# Side-chain swaps in a nanobody against a Chloropicon cupin

The target, a cupin from Chloropicon (possibly a single domain): MPPLEKQTFGQGDVKDFPKAQVVTNIHSNFRISKLTVQPGWKWSECIKPLAGTDSCQVAHCGVVTEGSMCVKMEDGTEQTFNAGDSFYIPPGHDGWVVGDTPMVGYEFATRSENVWNTDKKE

The starting nanobody, numbered sequentially like the target: QVQLVESGGGLVQAGGSLRLSCAASERLSSYWDMGWFRQAPGKEREFVAAIDYDGRIIDYADSVKGRFTISRDNNKNTISLQMNSLKPEDTAVYYCAAAFYSINTGDEENYVHWGQGTQVTVSS

Co-folded model of the target and the binder:
């Protein structure tokens, strides 16, 4: 069992993208990234030239705390996520900030499979 | 398109070591994470290890922690997997893979470039 842990996002690992910043805090059994995404950001315009894929192939799960993001899947399904919403976004999408307010959100990942699964034996 | 080619597989006795390498056909930008996956006969492919561009975010599956070490040489466009204290259950085809930057290293759905694999066989 990991100890009590705290890390401030101001000291996290920073990755800069066009019109966006991702800061990642690394914990013993999980990671959490703070995403700050500016108005005018759209994956197909800002990130696609870097990724080289037709759509975002990264799955995301997390929460939005400020602003709004619209996501459109390759099958045409569309959803807008507002402050207070949690999300799971599968591979194969485009996304963009809605309105004039930056979107701030937090994404989560485990360092090992099944950290949150009660079936895992420790 | 980026092509990934694994090498270094082979037959080794339990307790032994192997070093796998993966070469990318072109330089990947600092936005790309790299990883190793493996598939044993009759089993689903599973995550082994991942490393970001700067070597700051490194992840291992619990089953290999302390025995395997992932490393990355961006000047040579390669990643490596040093595998020590090998066990028969480590027998599998090992795949190199790449994903555009993601916090989630263990989800193979995020990986869009894959090698053809290299066989590792650990005899008892």
């Amino acid at each position: 069992m990991p100890p009590l842990e705290k890390q401030t996002f101001g000291q996290g690992d920073v990755k800069d993208f066009p019109k966006a910043q991702v800061v990642t805090n690394i914990h013993s059994n999980f990671r959490i990234s703070k995403l700050t995404v500016q108005p005018g950001w759209k994956w197909s315009e800002c990130i696609k030239p870097l990724a080289g894929t037709d759509s975002c192939q990264v799955a995301h799960c997390g929460v939005v705390t400020e602003g709004s993001m619209c996501v459109k899947m390759e099958d045409g399904t569309e959803q807008t996520f507002n402050a207070g919403d949690s999300f799971y976004i599968p591979p194969g999408h485009d996304g963009w900030v809605v309105g004039d307010t930056p979107m701030v959100g937090y994404e989560f990942a485990t360092r090992s499979e099944n950290v949150w699964n009660t079936d895992k034996k420790e | 398109q980026v092509q990934l080619v694994e090498s270094g597989g082979g037959l080794v006795q339990a307790g032994g070591s192997l070093r796998l390498s993966c070469a990318a056909s072109e330089r990947l930008s600092s936005y790309w994470d790299m990883g190793w996956f493996r598939q044993a006969p009759g089993k689903e492919r599973e995550f082994v290890a991942a490393i970001d561009y700067d070597g700051r975010i490194i992840d291992y599956a619990d089953s290999v922690k302390g025995r395997f070490t992932i490393s990355r040489d961006n000047n040579k466009n390669t990643i490596s997997l040093q595998m020590n204290s090998l066990k028969p259950e480590d027998t599998a085809v090992y795949y190199c893979a790449a994903a555009f930057y993601s916090i989630n290293t263990g989800d193979e759905e995020n990986y869009v470039h894959w090698g053809q694999g290299t066989q590792v066989t650990v005899s008892s």

Every structure and binding outcome here is a computer prediction, not a measurement.

## Across the three binding loops

Problem: What happens when the binder takes Y31E in CDR1 and Y101M in CDR3?

Solution: The pair is predicted to be strongly deleterious, and the model cannot place the variant reliably. In the starting design, Tyr31 lies against target Lys15, Phe17 and Leu50 and hydrogen-bonds to the Asp16 backbone. Tyr101 touches target Lys15, Phe17 and Val22 and hydrogen-bonds to Thr24. Losing both rings probably strips this patch of its cover.

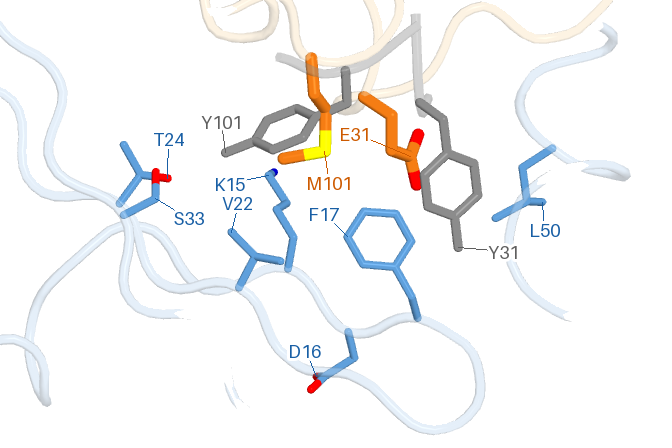
Y101M and Y31E near target Lys15, Phe17 and Leu50, with old side chains gray, new ones orange and target residues blue. In every panel, a dashed line is a polar contact in that particular model; a bond that most other predictions lack is treated as absent in the text.

Problem: How does G106M in CDR3 compare with the start?

Solution: It is more likely to bind, by the model, and becomes the incumbent. Gly106 has no lasting contact, whereas methionine rests on target Arg111, plausibly along the greasy stem of that side chain. Binder Asp52 and Asp54 also gain salt bridges to target Lys15, so the benefit may not be entirely local.

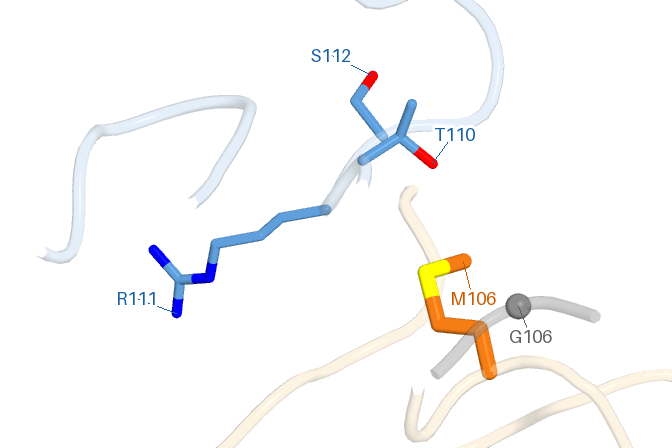
G106M beside target Thr110, Arg111 and Ser112.

Problem: What does I57F in CDR2 do?

Solution: The swap is predicted to be neutral and is not kept. Phenylalanine retains isoleucine's contacts with target Asp13, Thr24 and Ile26 and adds Arg31. The salt bridge from binder Asp52 to target Lys15 disappears, however, so gains and losses may cancel.

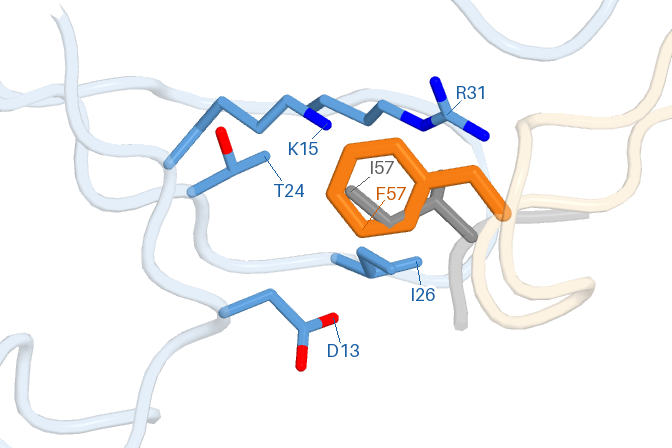
I57F with target Asp13, Thr24, Ile26 and Arg31.

Problem: How do Y53W in CDR2 and E109I in CDR3 fare together?

Solution: The model finds them beneficial, and both enter the incumbent. Tyr53 touches target Lys15, while the broader tryptophan also reaches Phe17. Binder Glu109 has no regular partner, but isoleucine meets target Pro91. Either new nonpolar contact could account for the gain.

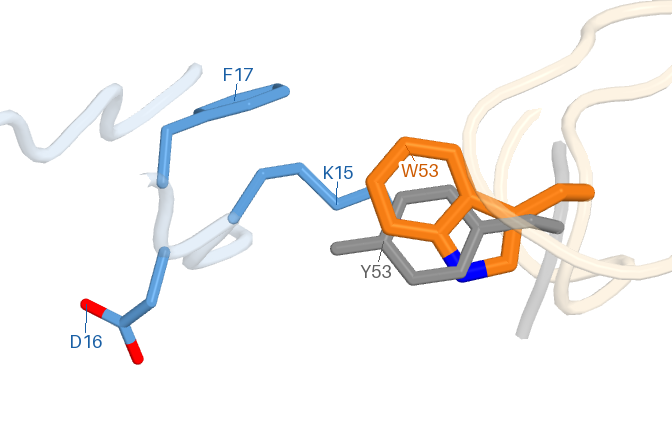
Y53W near target Lys15, Asp16 and Phe17.

## CDR2 and its neighbors

Problem: What follows from D52I and D59S in CDR2, with S102R in CDR3?

Solution: Binding is predicted to be far less likely, and no dependable complex emerges. In the incumbent, Asp52 forms a salt bridge with target Lys15, Asp59 pairs with target Arg31 and Arg111, and Ser102 touches target Val58. Removing the acids and adding an arginine probably suits these basic target residues poorly.

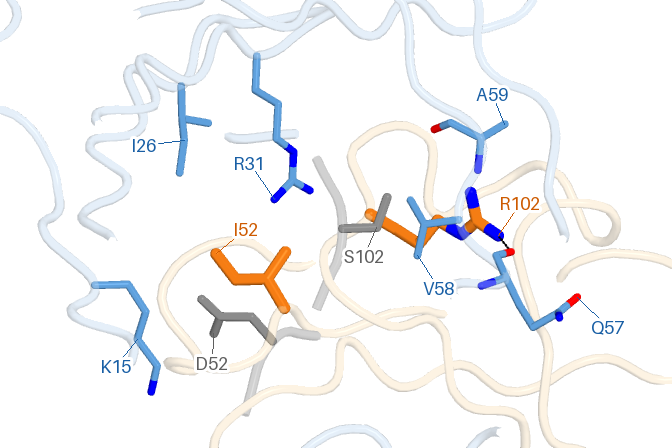
S102R and D52I with target Lys15, Arg31 and Val58.

Problem: What is the effect of Y31P, I57K and F100M, one in each loop?

Solution: The trio is predicted to be highly deleterious, leaving the binder's position uncertain. Tyr31 normally covers target Phe17 and Leu50, and Ile57 touches target Asp13 and Ile26. Phe100 sits against target Phe17 and the helical residues Ile47, Leu50 and Ala51. Lost aromatic packing is a plausible cause, but proline's rigidity or lysine's charge could also matter.

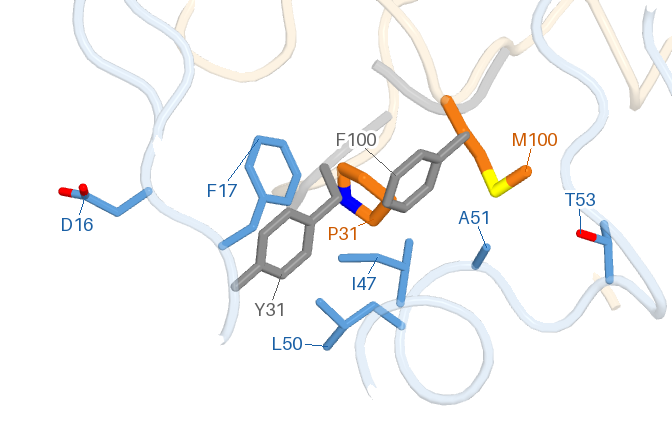
F100M and Y31P, laid onto the incumbent's pose, near target Phe17, Ile47 and Leu50.

Problem: How does the binder respond to I58L and D59Y in CDR2, plus V112T in CDR3?

Solution: By the model, it is much less likely to bind, and it shifts on the target. Tyr59 touches and hydrogen-bonds to target Arg31, but cannot make aspartate's salt bridges to Arg31 and Arg111. Leu58 lacks the backbone hydrogen bond from Ile58 to target Arg111, and Thr112 gives up valine's contact with target Gln57. The missing charge is a reasonable suspect, though it is not tested alone.

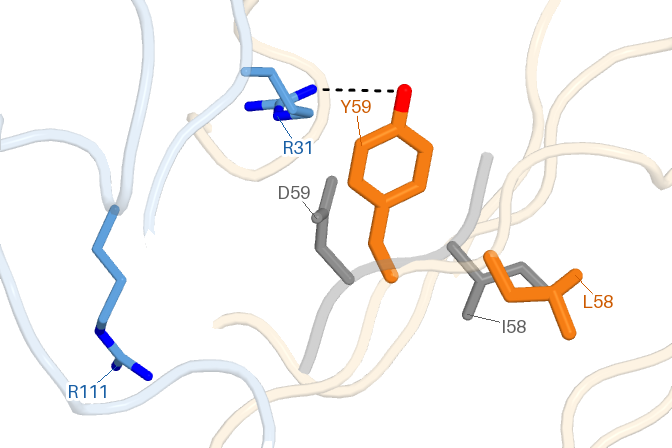
D59Y and I58L beside target Arg31 and Arg111.

Problem: What do S102R, N104I and T105I do within CDR3?

Solution: They are predicted to be strongly deleterious. Arg102 keeps serine's contact with target Val58, adding a hydrogen bond to the Ala59 backbone and a salt bridge to Glu107. However, Ile104 loses asparagine's contact with target Ala109, and Ile105, like threonine, only grazes the surface. Binder Ile103 also leaves target Arg31, and binder Ile58 loses its bond to target Arg111. The new polar contacts apparently cannot make up for the disturbance around them.

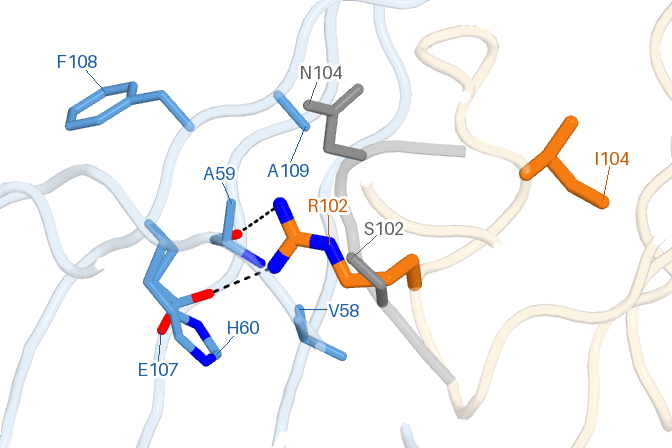
S102R and N104I with target Val58, Ala59, Glu107 and Ala109.

Problem: What comes of combining S30K in CDR1, I57F in CDR2 and T105I in CDR3?

Solution: The combination is predicted to be beneficial, and all three swaps join the incumbent. Phe57 lies on target Thr24, Ile26 and Arg31, where isoleucine touches Asp13 and Ile26. Binder position 30 has no consistent partner before or after, and position 105 still just brushes target Arg31. Binder Asp52 no longer sits near the like-charged target Asp13, which may help. Since I57F alone is neutral in an earlier incumbent, the source of the gain is unclear.

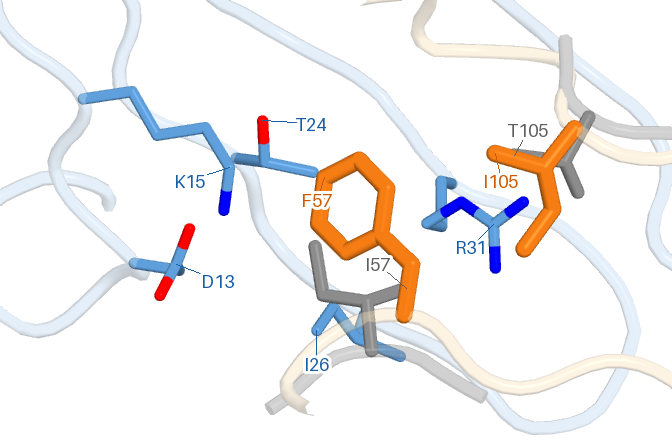
I57F and T105I near target Thr24, Ile26 and Arg31.

## The aromatic positions and CDR3

Problem: What does F100V in CDR3 do by itself?

Solution: It makes binding far less likely, by the model. Phenylalanine spans target Phe17, Ile47, Leu50 and Ala51, while valine reaches only Ala51. Binder Asp52 and Asp54 also lose their salt bridges to target Lys15, although binder Asp33 gains one. Valine appears too small for this hydrophobic site.

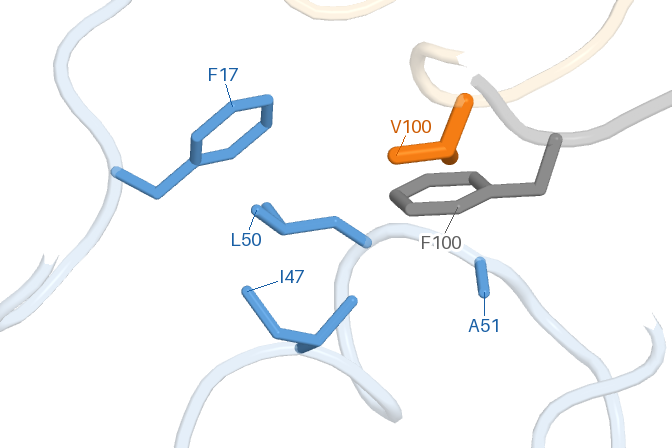
F100V with target Phe17, Ile47, Leu50 and Ala51.

Problem: How do Y31W in CDR1 and F100E in CDR3 fare?

Solution: The prediction is sharply deleterious, with no trustworthy binding arrangement. The original rings share target Phe17 and Leu50. Glutamate would bring a charge to that nonpolar surface, which is probably costly, but tryptophan's part cannot be separated out.

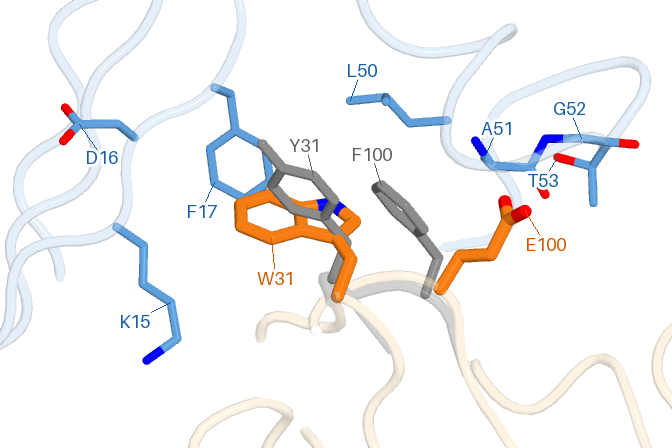
F100E and Y31W, laid onto the incumbent's pose, near target Phe17, Leu50 and Ala51.

Problem: What happens with Y101W and M106W, both in CDR3?

Solution: The variant is predicted to be much less likely to bind. Trp101 touches the same target residues as tyrosine: Lys15, Phe17 and Val22. Trp106 extends beyond methionine's partner, target Arg111, to Arg31, Ala109 and Thr110. Meanwhile binder Phe57 loses target Arg31, and binder Ile58 loses its bond to target Arg111, suggesting that the added bulk displaces CDR2.

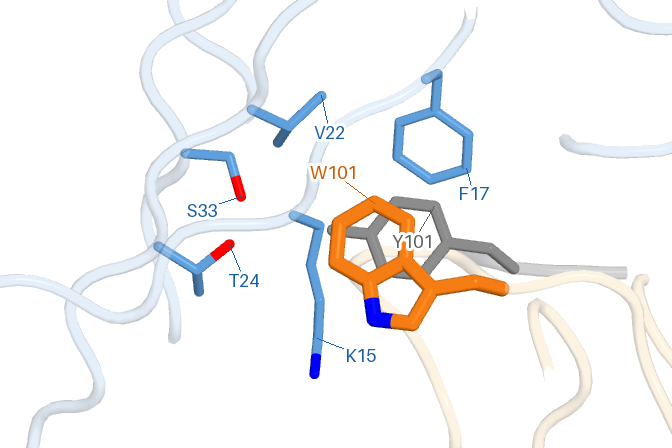
Y101W beside target Lys15, Phe17 and Val22.

Problem: What is the result of Y31W, D54N and S102T, spread over the three loops?

Solution: A large deleterious effect is predicted. Trp31 still covers target Phe17 and Leu50 but lacks tyrosine's hydrogen bond to the Asp16 backbone. Asn54 escapes aspartate's proximity to the acidic target Asp13, yet forfeits the salt bridge to Lys15. Thr102 touches target Val58 as serine does. The lost polar contacts may be responsible, though no single swap can be blamed.

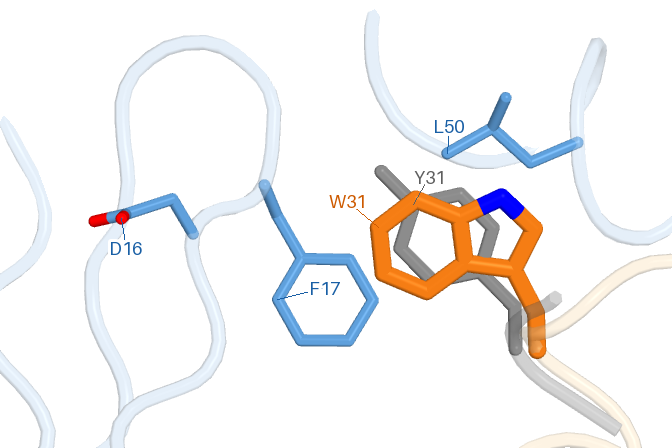
Y31W with target Asp16, Phe17 and Leu50.

Problem: How does M106Y in CDR3 compare with the incumbent?

Solution: It is less likely to bind, by the model. Tyrosine keeps methionine's contact with target Arg111 and adds Arg31 and Thr110, but binder Phe57 loses target Thr24 and binder Lys65 comes near the like-charged target Arg111. Together with the glycine and tryptophan results, this suggests that a flexible chain fits here better than a rigid ring or an empty space.

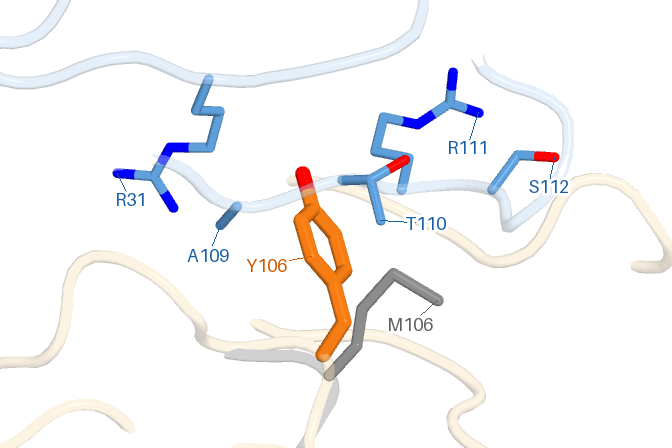
M106Y near target Arg31, Thr110 and Arg111.

## Loop contacts with the target's strands, helix and turns

Problem: What do W53Y in CDR2 and N110T in CDR3 do together?

Solution: They are predicted to be markedly deleterious. Tyr53 does not hold tryptophan's contact with target Lys15. Asn110 rests on target Val58 and hydrogen-bonds to the Ala59 backbone, whereas threonine only skims Gln57 and Val58. Binder Ile103 also loses its backbone bond to target Arg31. Both replacements may have too little reach, and their shares are unknown.

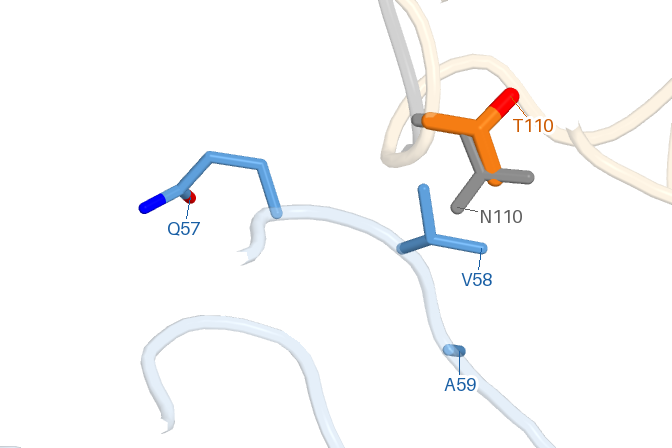
N110T beside target Gln57, Val58 and Ala59.

Problem: What is the effect of F100L in CDR3?

Solution: The model makes binding far less likely, and the binder settles in a different position. Leucine retains target Leu50 and Ala51 and gains a backbone hydrogen bond to Lys15, but misses Phe17 and Ile47. Binder Asp52 and Asp54 again lose target Lys15. As with valine, being hydrophobic seems insufficient without the ring's breadth.

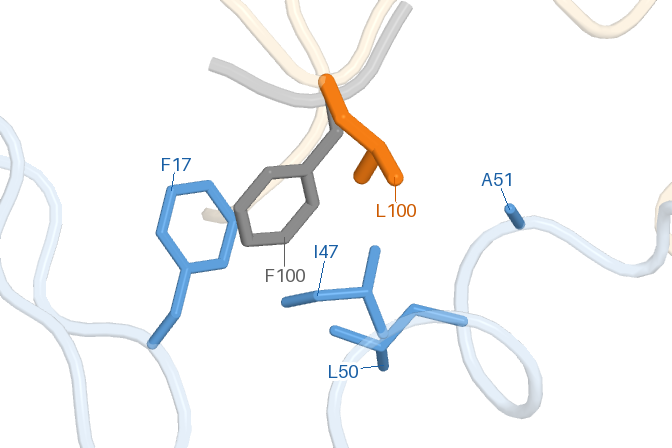
F100L, with the old binder laid onto the new pose, near target Phe17, Ile47, Leu50 and Ala51.

Problem: How does Y31D in CDR1 fare alone?

Solution: It is predicted to be severely deleterious, and the model finds no convincing placement. Tyrosine both covers target Phe17 and Leu50 and hydrogen-bonds to the Asp16 backbone. A short, charged aspartate is unlikely to do either job well. The earlier glutamate, proline and tryptophan variants, though they carry other swaps, fit a need for both features.

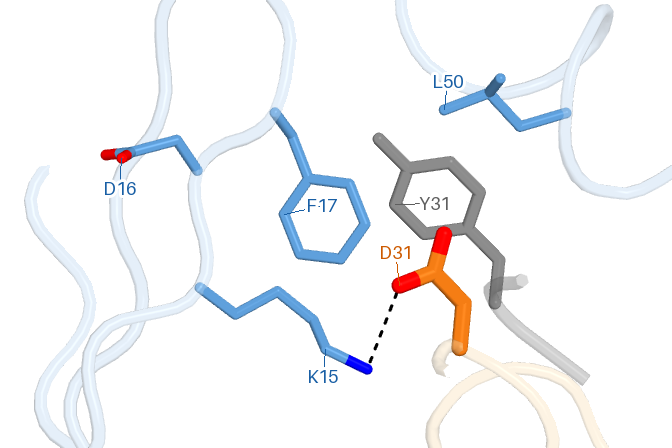
Y31D with target Asp16, Phe17 and Leu50.

Problem: What changes with F57M and I58L in CDR2?

Solution: The pair is predicted to be neutral, so the incumbent stays. Met57 keeps phenylalanine's contacts with target Ile26 and Arg31, dropping Thr24. Leu58 preserves isoleucine's hydrogen bond to target Arg111, which uses the binder's backbone. This tolerance suggests that I58L is not the main problem when combined with D59Y and V112T.

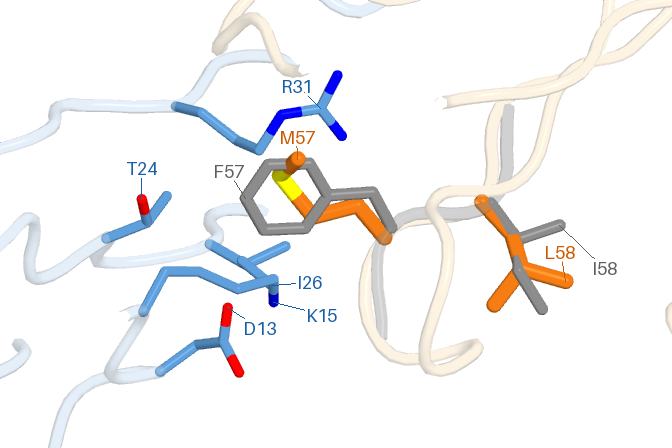
F57M and I58L near target Thr24, Ile26 and Arg31.

## The whole interface

The best design carries S30K, Y53W, I57F, T105I, G106M and E109I. By the model, it is far more likely to bind than the start, and its interface is predicted with confidence.

Its sequence: QVQLVESGGGLVQAGGSLRLSCAASERLSKYWDMGWFRQAPGKEREFVAAIDWDGRFIDYADSVKGRFTISRDNNKNTISLQMNSLKPEDTAVYYCAAAFYSINIMDEINYVHWGQGTQVTVSS

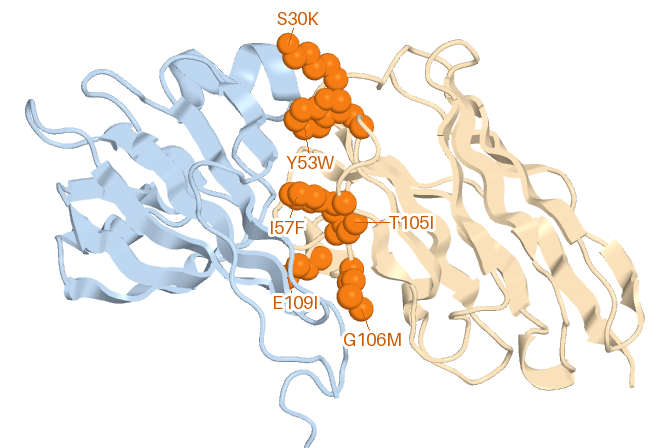
The final complex, with the target pale blue, the binder pale orange and side chains that differ from the start as orange spheres.

The predictions favor aromatic cover for the target's hydrophobic patch around Phe17 and Leu50. Binder Phe100 and Tyr31 have the clearest support, since single swaps at either position are very costly. Binder Tyr101 and Trp53 lie nearby on target Lys15, although they are changed only in combinations.

Around that patch, the model appears to prefer acids facing the target's bases: binder Asp52 and Asp54 at target Lys15, and binder Asp59 at target Arg31 and Arg111. It favors flexible methionine at binder position 106 and accepts isoleucine, phenylalanine or methionine at 57. The best design also has Ile109 on target Pro91, Asn110 bonded to the target Ala59 backbone, and Ile103, never varied, lying across the strands that carry target Ile32 and Phe108.

The predictions argue against smaller or charged side chains at binder positions 31 and 100, against rings at 106, and, less directly, against removing the CDR2 acids. Extra contacts at one position seem to offer little when neighboring residues lose theirs.